# A nanobody against a ParE-like toxin domain

The starting design is a nanobody (VHH) set against a largely helical surface of a type II toxin-antitoxin system ParE-like toxin domain-containing protein from unclassified Bacillota. All structures and binding effects described here are computed, not measured.

Target: MYEVIVPHSVKRDLKKLDRAVAREIVQRLGELAYNPTLGTPLSGNLSHLNKLEVRYRTIEYRIVYKIVRERIEIHVIHIGTRENFYSELRRRL

Starting design: QLQLVESGGGLVQAGGSMRLSCAASRNTSNMEVGWHRQAPGKQRELVAKIVILLTDYADSVKGRFTISRDNTKNTVYLQMNSLKVEDTAVYYCAAKYFGSSSPYWGQGTQVTVSS

Predicted structure:
């Protein structure tokens, strides 16, 4: 089981979401702990990062994470919706 | 394995305050941590929980109890204000990894509220 690392910036991402959405995302983080390859790599020069899509009602959310295999850790980088995804992600990198 | 040790319980008069502590053997910032209680003859019930920054409370304690987490001390607190006799119970700390259905439990601490 991988340890899921949630930094302060990602805690703020979660705080912005409706409570029901935040709970769904936390459950999916738990699934990542047992199966880090649930997501898919990002494109291009960000292929060392992974994304996991989480749909809640009609809105699709994305969890961006890095698998740190040598430490058995998953580092969460960003949580957000499809809109403005890359601009928000770039500010987190 | 994760170990949880509750402390801070005891006897208090109604209307009083008490703070419970749950000391963990490792960092719990990436875990769901909660306080449950069990009064004699009753089922164990969730009182409060914290998941990352999200807090939830049972209706019976809203406005009176506050859960908080100090990650530098691996400790979760339950601040209990305006205590009532019906708050008398054994209080248990529980923690589980995200996605797990199997929490780790502490041994419990007795809280007794006298009128």
């Amino acid at each position: 089981m991988y340890e899921v690392i949630v930094p302060h910036s990602v805690k703020r991402d979660l705080k912005k979401l409706d409570r029901a959405v935040a709970r769904e995302i936390v459950q999916r983080l738990g699934e990542l702990a047992y199966n880090p390859t649930l997501g898919t790599p990002l494109s291009g020069n960000l292929s060392h990062l992974n994304k996991l899509e989480v749909r809640y009602r009609t809105i699709e959310y994305r969890i961006v994470y890095k698998i740190v295999r040598e430490r058995i850790e998953i580092h969460v980088i960003h949580i957000g919706t499809r809109e403005n995804f890359y601009s928000e992600l770039r500010r987190r990198l | 394995q994760l170990q949880l040790v509750e402390s801070g319980g005891g006897l208090v008069q109604a209307g009083g305050s008490m703070r419970l502590s749950c000391a963990a053997s490792r960092n719990t910032s990436n875990m769901e941590v909660g306080w449950h209680r069990q009064a004699p003859g009753k089922q164990r019930e969730l009182v409060a929980k914290i998941v990352i920054l999200l807090t939830d409370y049972a209706d019976s304690v809203k406005g009176r109890f506050t859960i908080s987490r100090d990650n530098t001390k691996n400790t979760v607190y339950l601040q209990m204000n305006s205590l009532k006799v019906e708050d008398t119970a054994v209080y248990y700390c529980a923690a589980k990894y995200f996605g797990s259905s199997s929490p780790y439990w502490g041994q419990g601490t007795q809280v007794t509220v006298s009128s």

Numbering is sequential along each chain and follows no antibody scheme. In the binder's CDR2, V51, I52, L53 and L54 cover target V6, K11, L14, K15, A22 and V26. Binder T55 makes a backbone hydrogen bond to target R19, binder D56 forms salt bridges with target R19 and R23, and binder K49 lies near the like charge of R23. From CDR1, N30 hydrogen-bonds to the backbone of target V4, while Y97 in CDR3 rests on target M1. Each step is compared with the reference, the best design so far.

Step 1. L53V shortens a CDR2 leucine lying against target K11 and K15. Predicted affinity rises, and the variant becomes the reference. Valine keeps both lysines as neighbours, so a compact side chain probably fits this helix more comfortably.

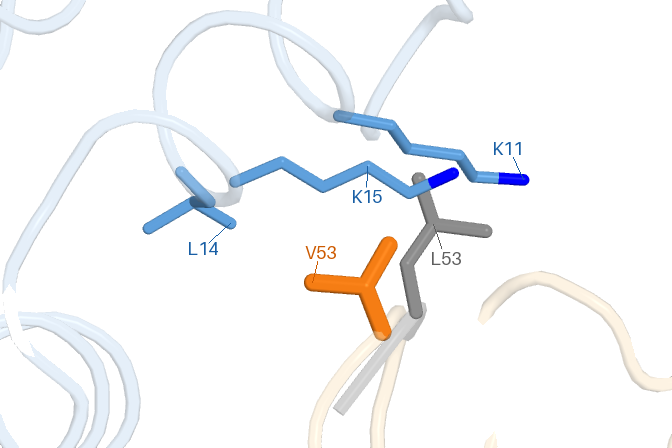
L53V beside target K11, L14 and K15, with the old side chain gray, the new one orange and target residues blue. Only one of the repeated predictions is pictured each time, with dashes for its possible hydrogen bonds; the text goes by what most predictions agree on, which may be fewer bonds.

Step 2. S100G removes a CDR3 side chain that touches target M1. Predicted affinity holds level, and serine stays. Glycine makes a backbone hydrogen bond to target Y34 and binder N30 meets target V4, perhaps offsetting the lost contact.

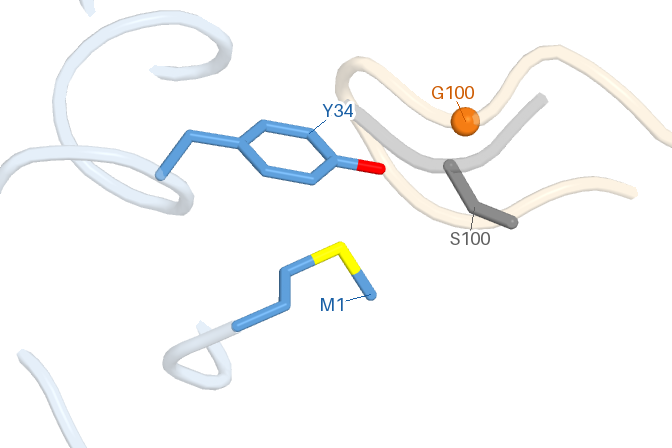
S100G with target M1 and Y34.

Step 3. N30I replaces a CDR1 asparagine that, in the reference, touches target I5 and hydrogen-bonds to the backbone of V6. With little change in predicted affinity, the reference stands. Isoleucine finds no steady partner and some CDR2 and CDR3 contacts lapse, but binder T28 and S29 engage target E3 and V4, which may compensate.

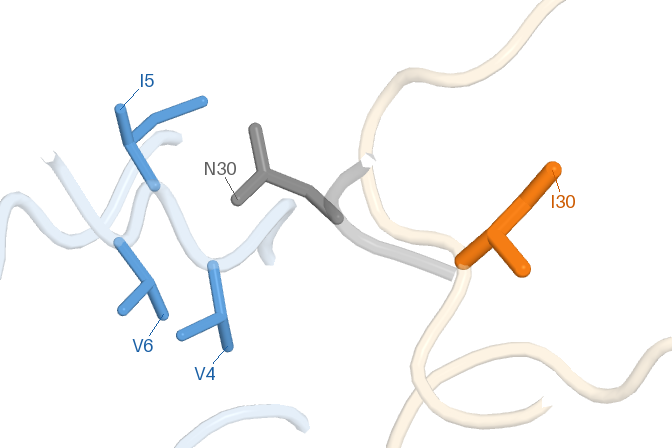
N30I with target V4, I5 and V6.

Step 4. S101T adds a methyl group to a CDR3 serine that only grazes target Y34. Predicted affinity is much the same, and the substitution is set aside. Although binder N30 gains contact with target V4, threonine itself makes no lasting contact, suggesting a peripheral position.

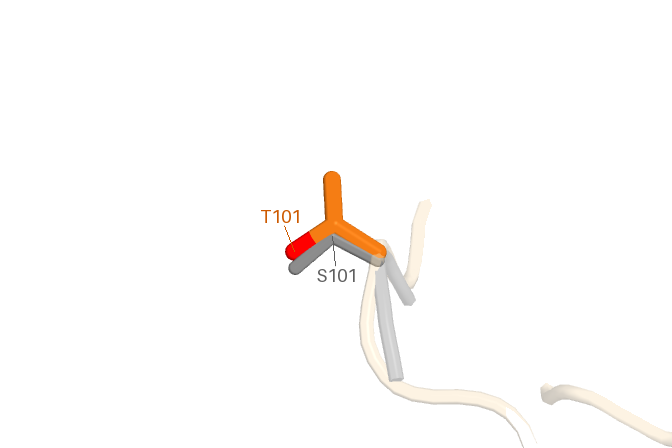
S101T, with no target residue near enough to draw.

Step 5. I52L moves the branch point of a CDR2 side chain nestled against target V6, K11 and L14. The result is a rise in predicted affinity and a new reference. Leucine retains V6 and L14, and binder V53 now reaches L14 too, though binder L54 leaves target V26. A better fit around L14 may account for the gain.

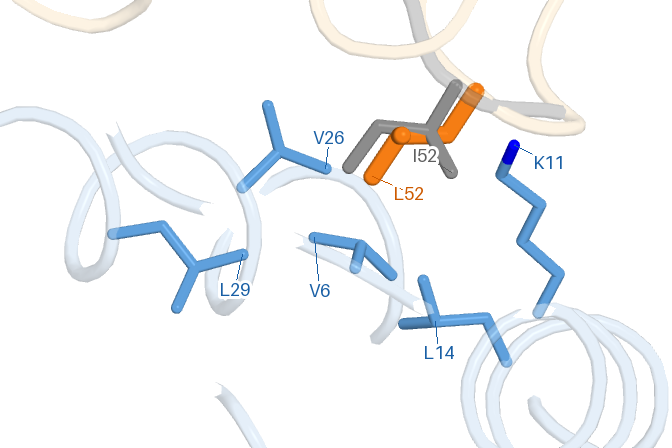
I52L with target V6, K11, L14, V26 and L29.

Step 6. L54V trims the CDR2 leucine resting on target A22 and R23. Predicted affinity falls sharply, so leucine remains. Valine touches the same helical residues, while binder N30 loses its hydrogen bond to target V6. These contacts do not readily explain so large a drop.

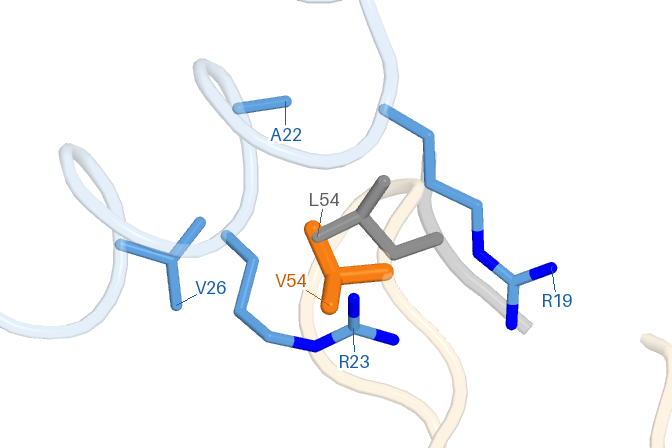
L54V with target R19, A22, R23 and V26.

Step 7. L52W puts an indole ring where CDR2 leucine meets target V6 and L14. A large fall in predicted affinity follows, and the reference is kept. Tryptophan additionally reaches target V4, K11, V26 and L29. In CDR3, F98 gains target V26 and G30, and Y97 loses target M1. The ring may be too bulky to settle here, however much it touches.

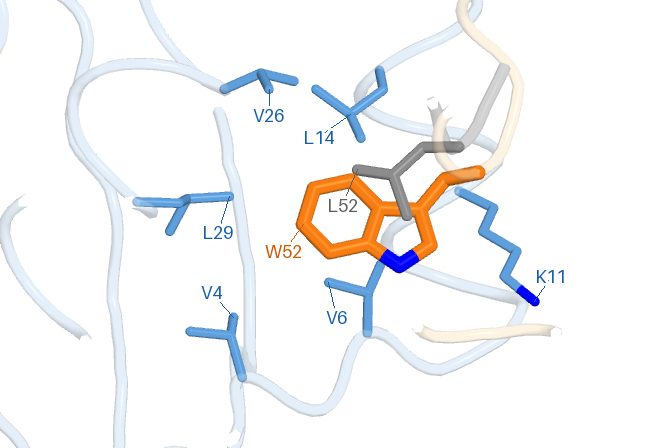
L52W with target V4, V6, K11, L14, V26 and L29.

Step 8. V53F enlarges the CDR2 valine lying along target K11, L14 and K15. Predicted affinity falls, and valine is retained. Phenylalanine gives up K11, and binder L52 loses target L14. As in step 1, the smaller residue seems better suited, possibly because it leaves room for its neighbour.

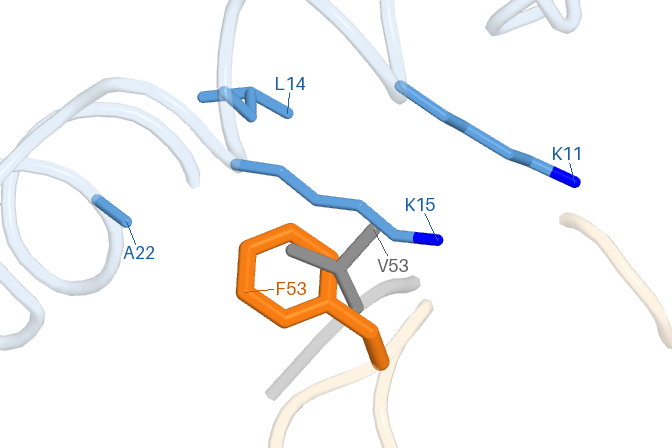
V53F with target K11, L14, K15 and A22.

Step 9. F98I exchanges a CDR3 ring touching target V4 for a branched aliphatic group. Predicted affinity rises markedly, making this variant the reference. Isoleucine sits against target L29, and binder L54 regains target V26, although binder Y97 leaves target M1. The smaller side chain plausibly lets both loops seat better on the helix's nonpolar face.

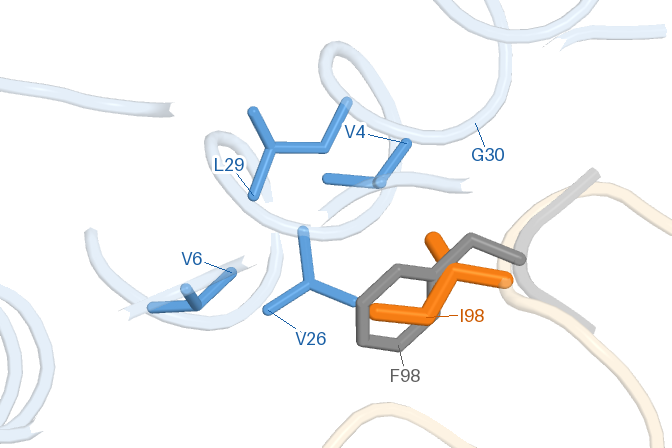
F98I with target V4, V6, V26, L29 and G30.

Step 10. R26Y replaces the CDR1 arginine that forms a salt bridge with target E3. Predicted affinity scarcely moves, and arginine stays. Tyrosine has no stable contact with the target, so the ion pair probably contributes little, as is common where water competes for the charges.

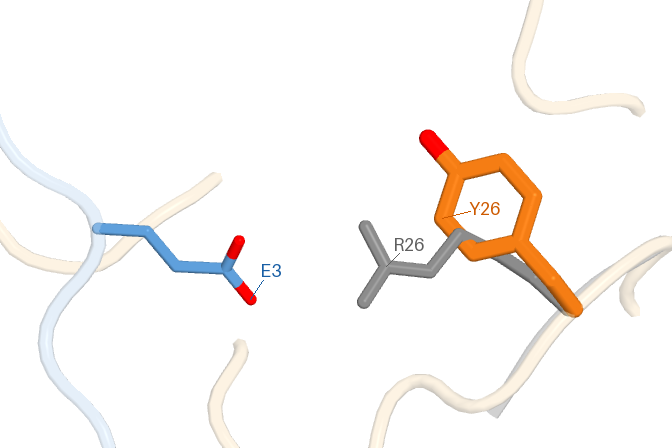
R26Y with target E3.

Step 11. G99L adds a side chain to the CDR3 glycine whose backbone hydrogen-bonds to target Y34. The substitution is rejected, as predicted affinity falls steeply. Leucine meets target Q27, G30 and E31, but the hydrogen bond disappears and binder I98 shifts from target L29 to G30. Binder R26 also loses its salt bridge, while binder Y97 regains target M1. Glycine likely permits a close approach that leucine obstructs.

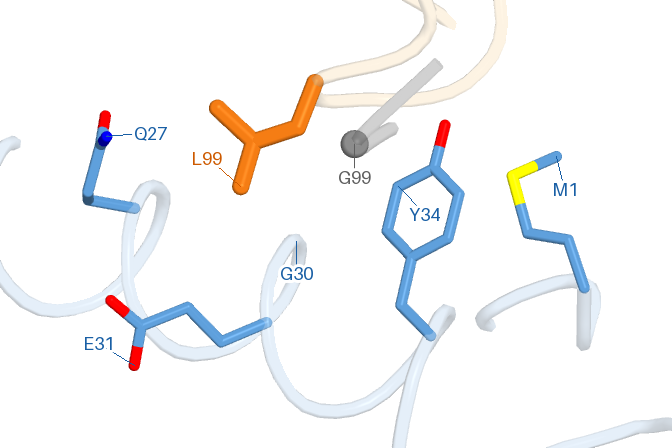
G99L with target M1, Q27, G30, E31 and Y34.

Step 12. N30W places a large aromatic group in CDR1, where asparagine contacts target I5 and the backbone of V6. Predicted affinity falls far below that of the reference, which stands. Tryptophan lies against target E3 and I5 and hydrogen-bonds to E3, and binder S29 gains a backbone hydrogen bond to target K11. Since isoleucine was tolerated without the V6 bond, bulk is the likelier cause.

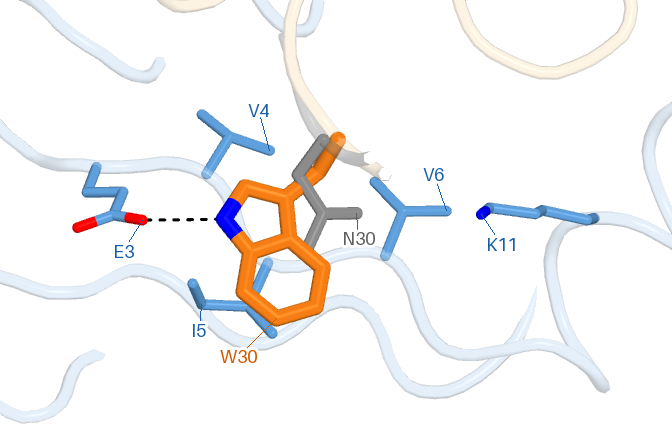
N30W with target E3, V4, I5, V6 and K11.

Step 13. T55S takes a methyl group from the CDR2 threonine hydrogen-bonded to target R19. No appreciable change in predicted affinity results, and threonine is kept. Serine makes the same bond, which runs through the backbone and presumably has no need of the methyl.

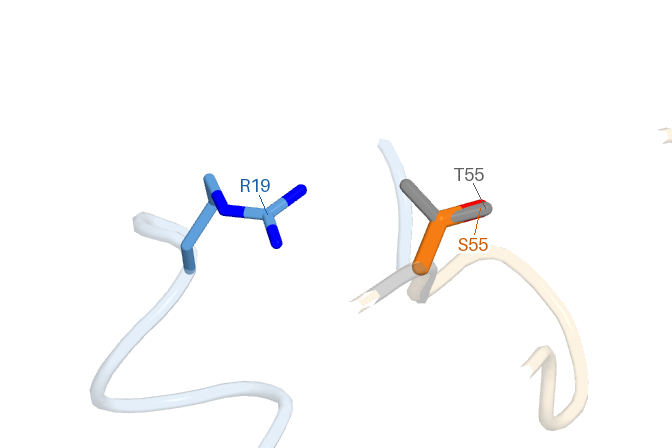
T55S with target R19.

Step 14. Y97H alters the CDR3 ring that now leans on target E3. Predicted affinity stays about level, leaving the reference in place. Histidine keeps that contact, although the salt bridge from binder R26 lapses. Either ring appears adequate beside this strand.

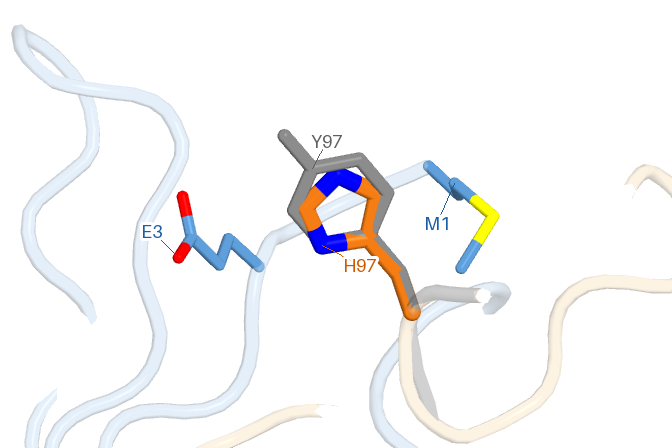
Y97H with target M1 and E3.

Step 15. D56Y removes the CDR2 charge paired with target R19 and R23. The variant roughly matches the reference in predicted affinity and is not adopted. Tyrosine merely brushes R19, and binder R26 loses its bridge to target E3. These ion pairs may barely repay the cost of shedding water.

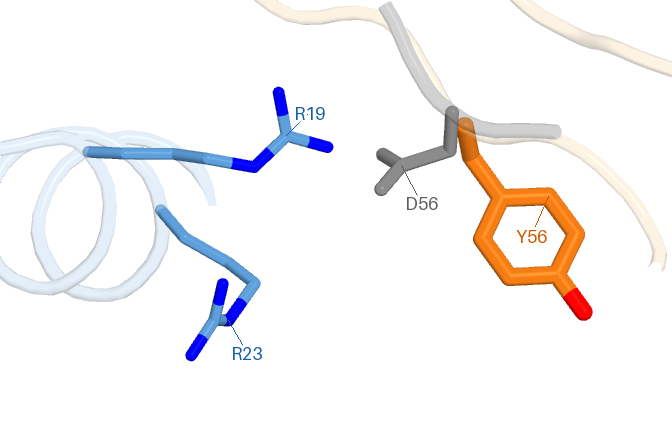
D56Y with target R19 and R23.

Step 16. L52Q introduces an amide where CDR2 leucine contacts target V6 and L14. Here predicted affinity falls, and leucine stays. Glutamine keeps those neighbours and hydrogen-bonds to target K11, as does the backbone of binder S29, but binder L54 loses target V26. The new bonds probably fail to pay for placing a polar group in a nonpolar site.

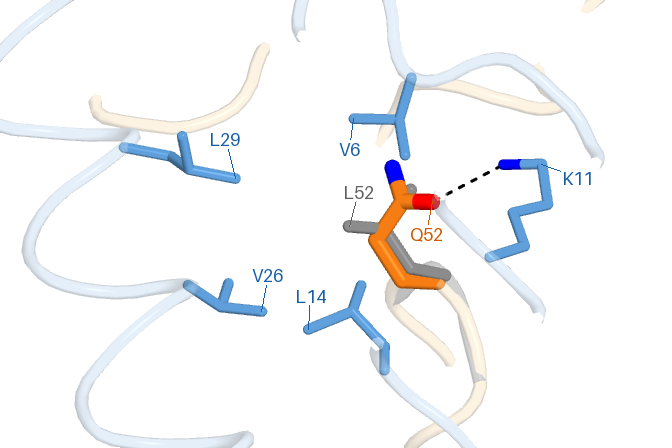
L52Q with target V6, K11, L14, V26 and L29.

Step 17. S29Q lengthens a CDR1 residue in glancing contact with target K11. Predicted affinity is essentially unchanged, and serine remains. Glutamine also only skims K11, so its extra reach apparently finds nothing useful.

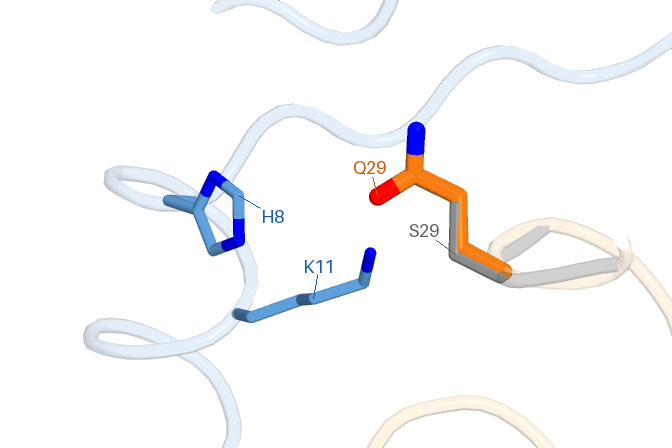
S29Q with target H8 and K11.

Step 18. V51L extends the CDR2 valine that sits against target V26. Predicted affinity neither clearly rises nor falls, and the reference holds. Leucine keeps the contact, while binder Y97 and I98 pick up target M1 and V4, respectively. The site seems to accept either aliphatic residue.

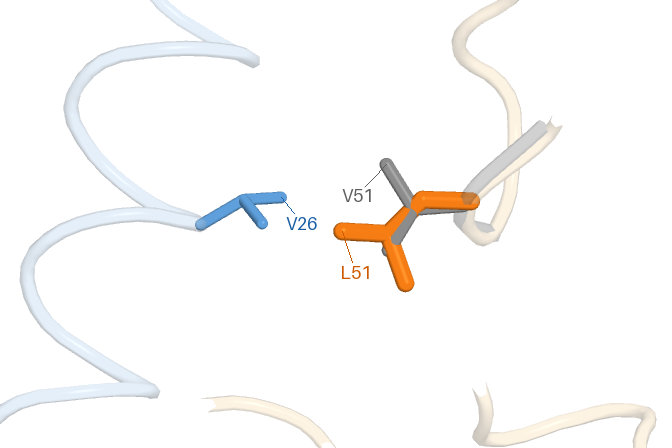
V51L with target V26.

The best design is that of step 9, which carries L53V, I52L and F98I. Its predicted affinity is far above that of the start, and its interface is modelled with confidence.

Final design: QLQLVESGGGLVQAGGSMRLSCAASRNTSNMEVGWHRQAPGKQRELVAKIVLVLTDYADSVKGRFTISRDNTKNTVYLQMNSLKVEDTAVYYCAAKYIGSSSPYWGQGTQVTVSS

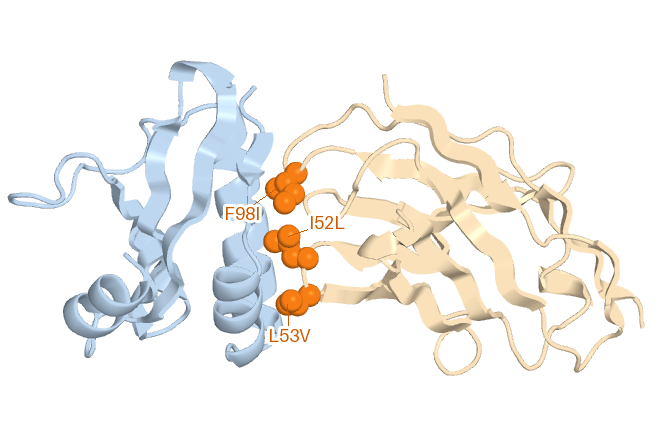
The final complex, with the target pale blue, the binder pale orange and side chains that differ from the start as orange spheres.

For this target, the predictions favor aliphatic side chains of well-matched size. In CDR2, that means leucine at 52 against target V6 and L14, valine at 53 against target K11 and L14, and leucine at 54 across target A22, R23 and V26, with valine or leucine at 51. In CDR3, they favor isoleucine at 98 against target L29, followed by glycine at 99 with its backbone hydrogen bond to target Y34.

The salt bridges of binder R26 and D56 appear dispensable, and binder positions 29, 55, 97, 100 and 101 tolerate the substitutions tried. The predictions argue against large aromatic groups at binder positions 30, 52, 53 and 98, a polar amide at 52, shortening 54 to valine, and bulk at 99. On this surface, fit appears to matter more than the extent of contact.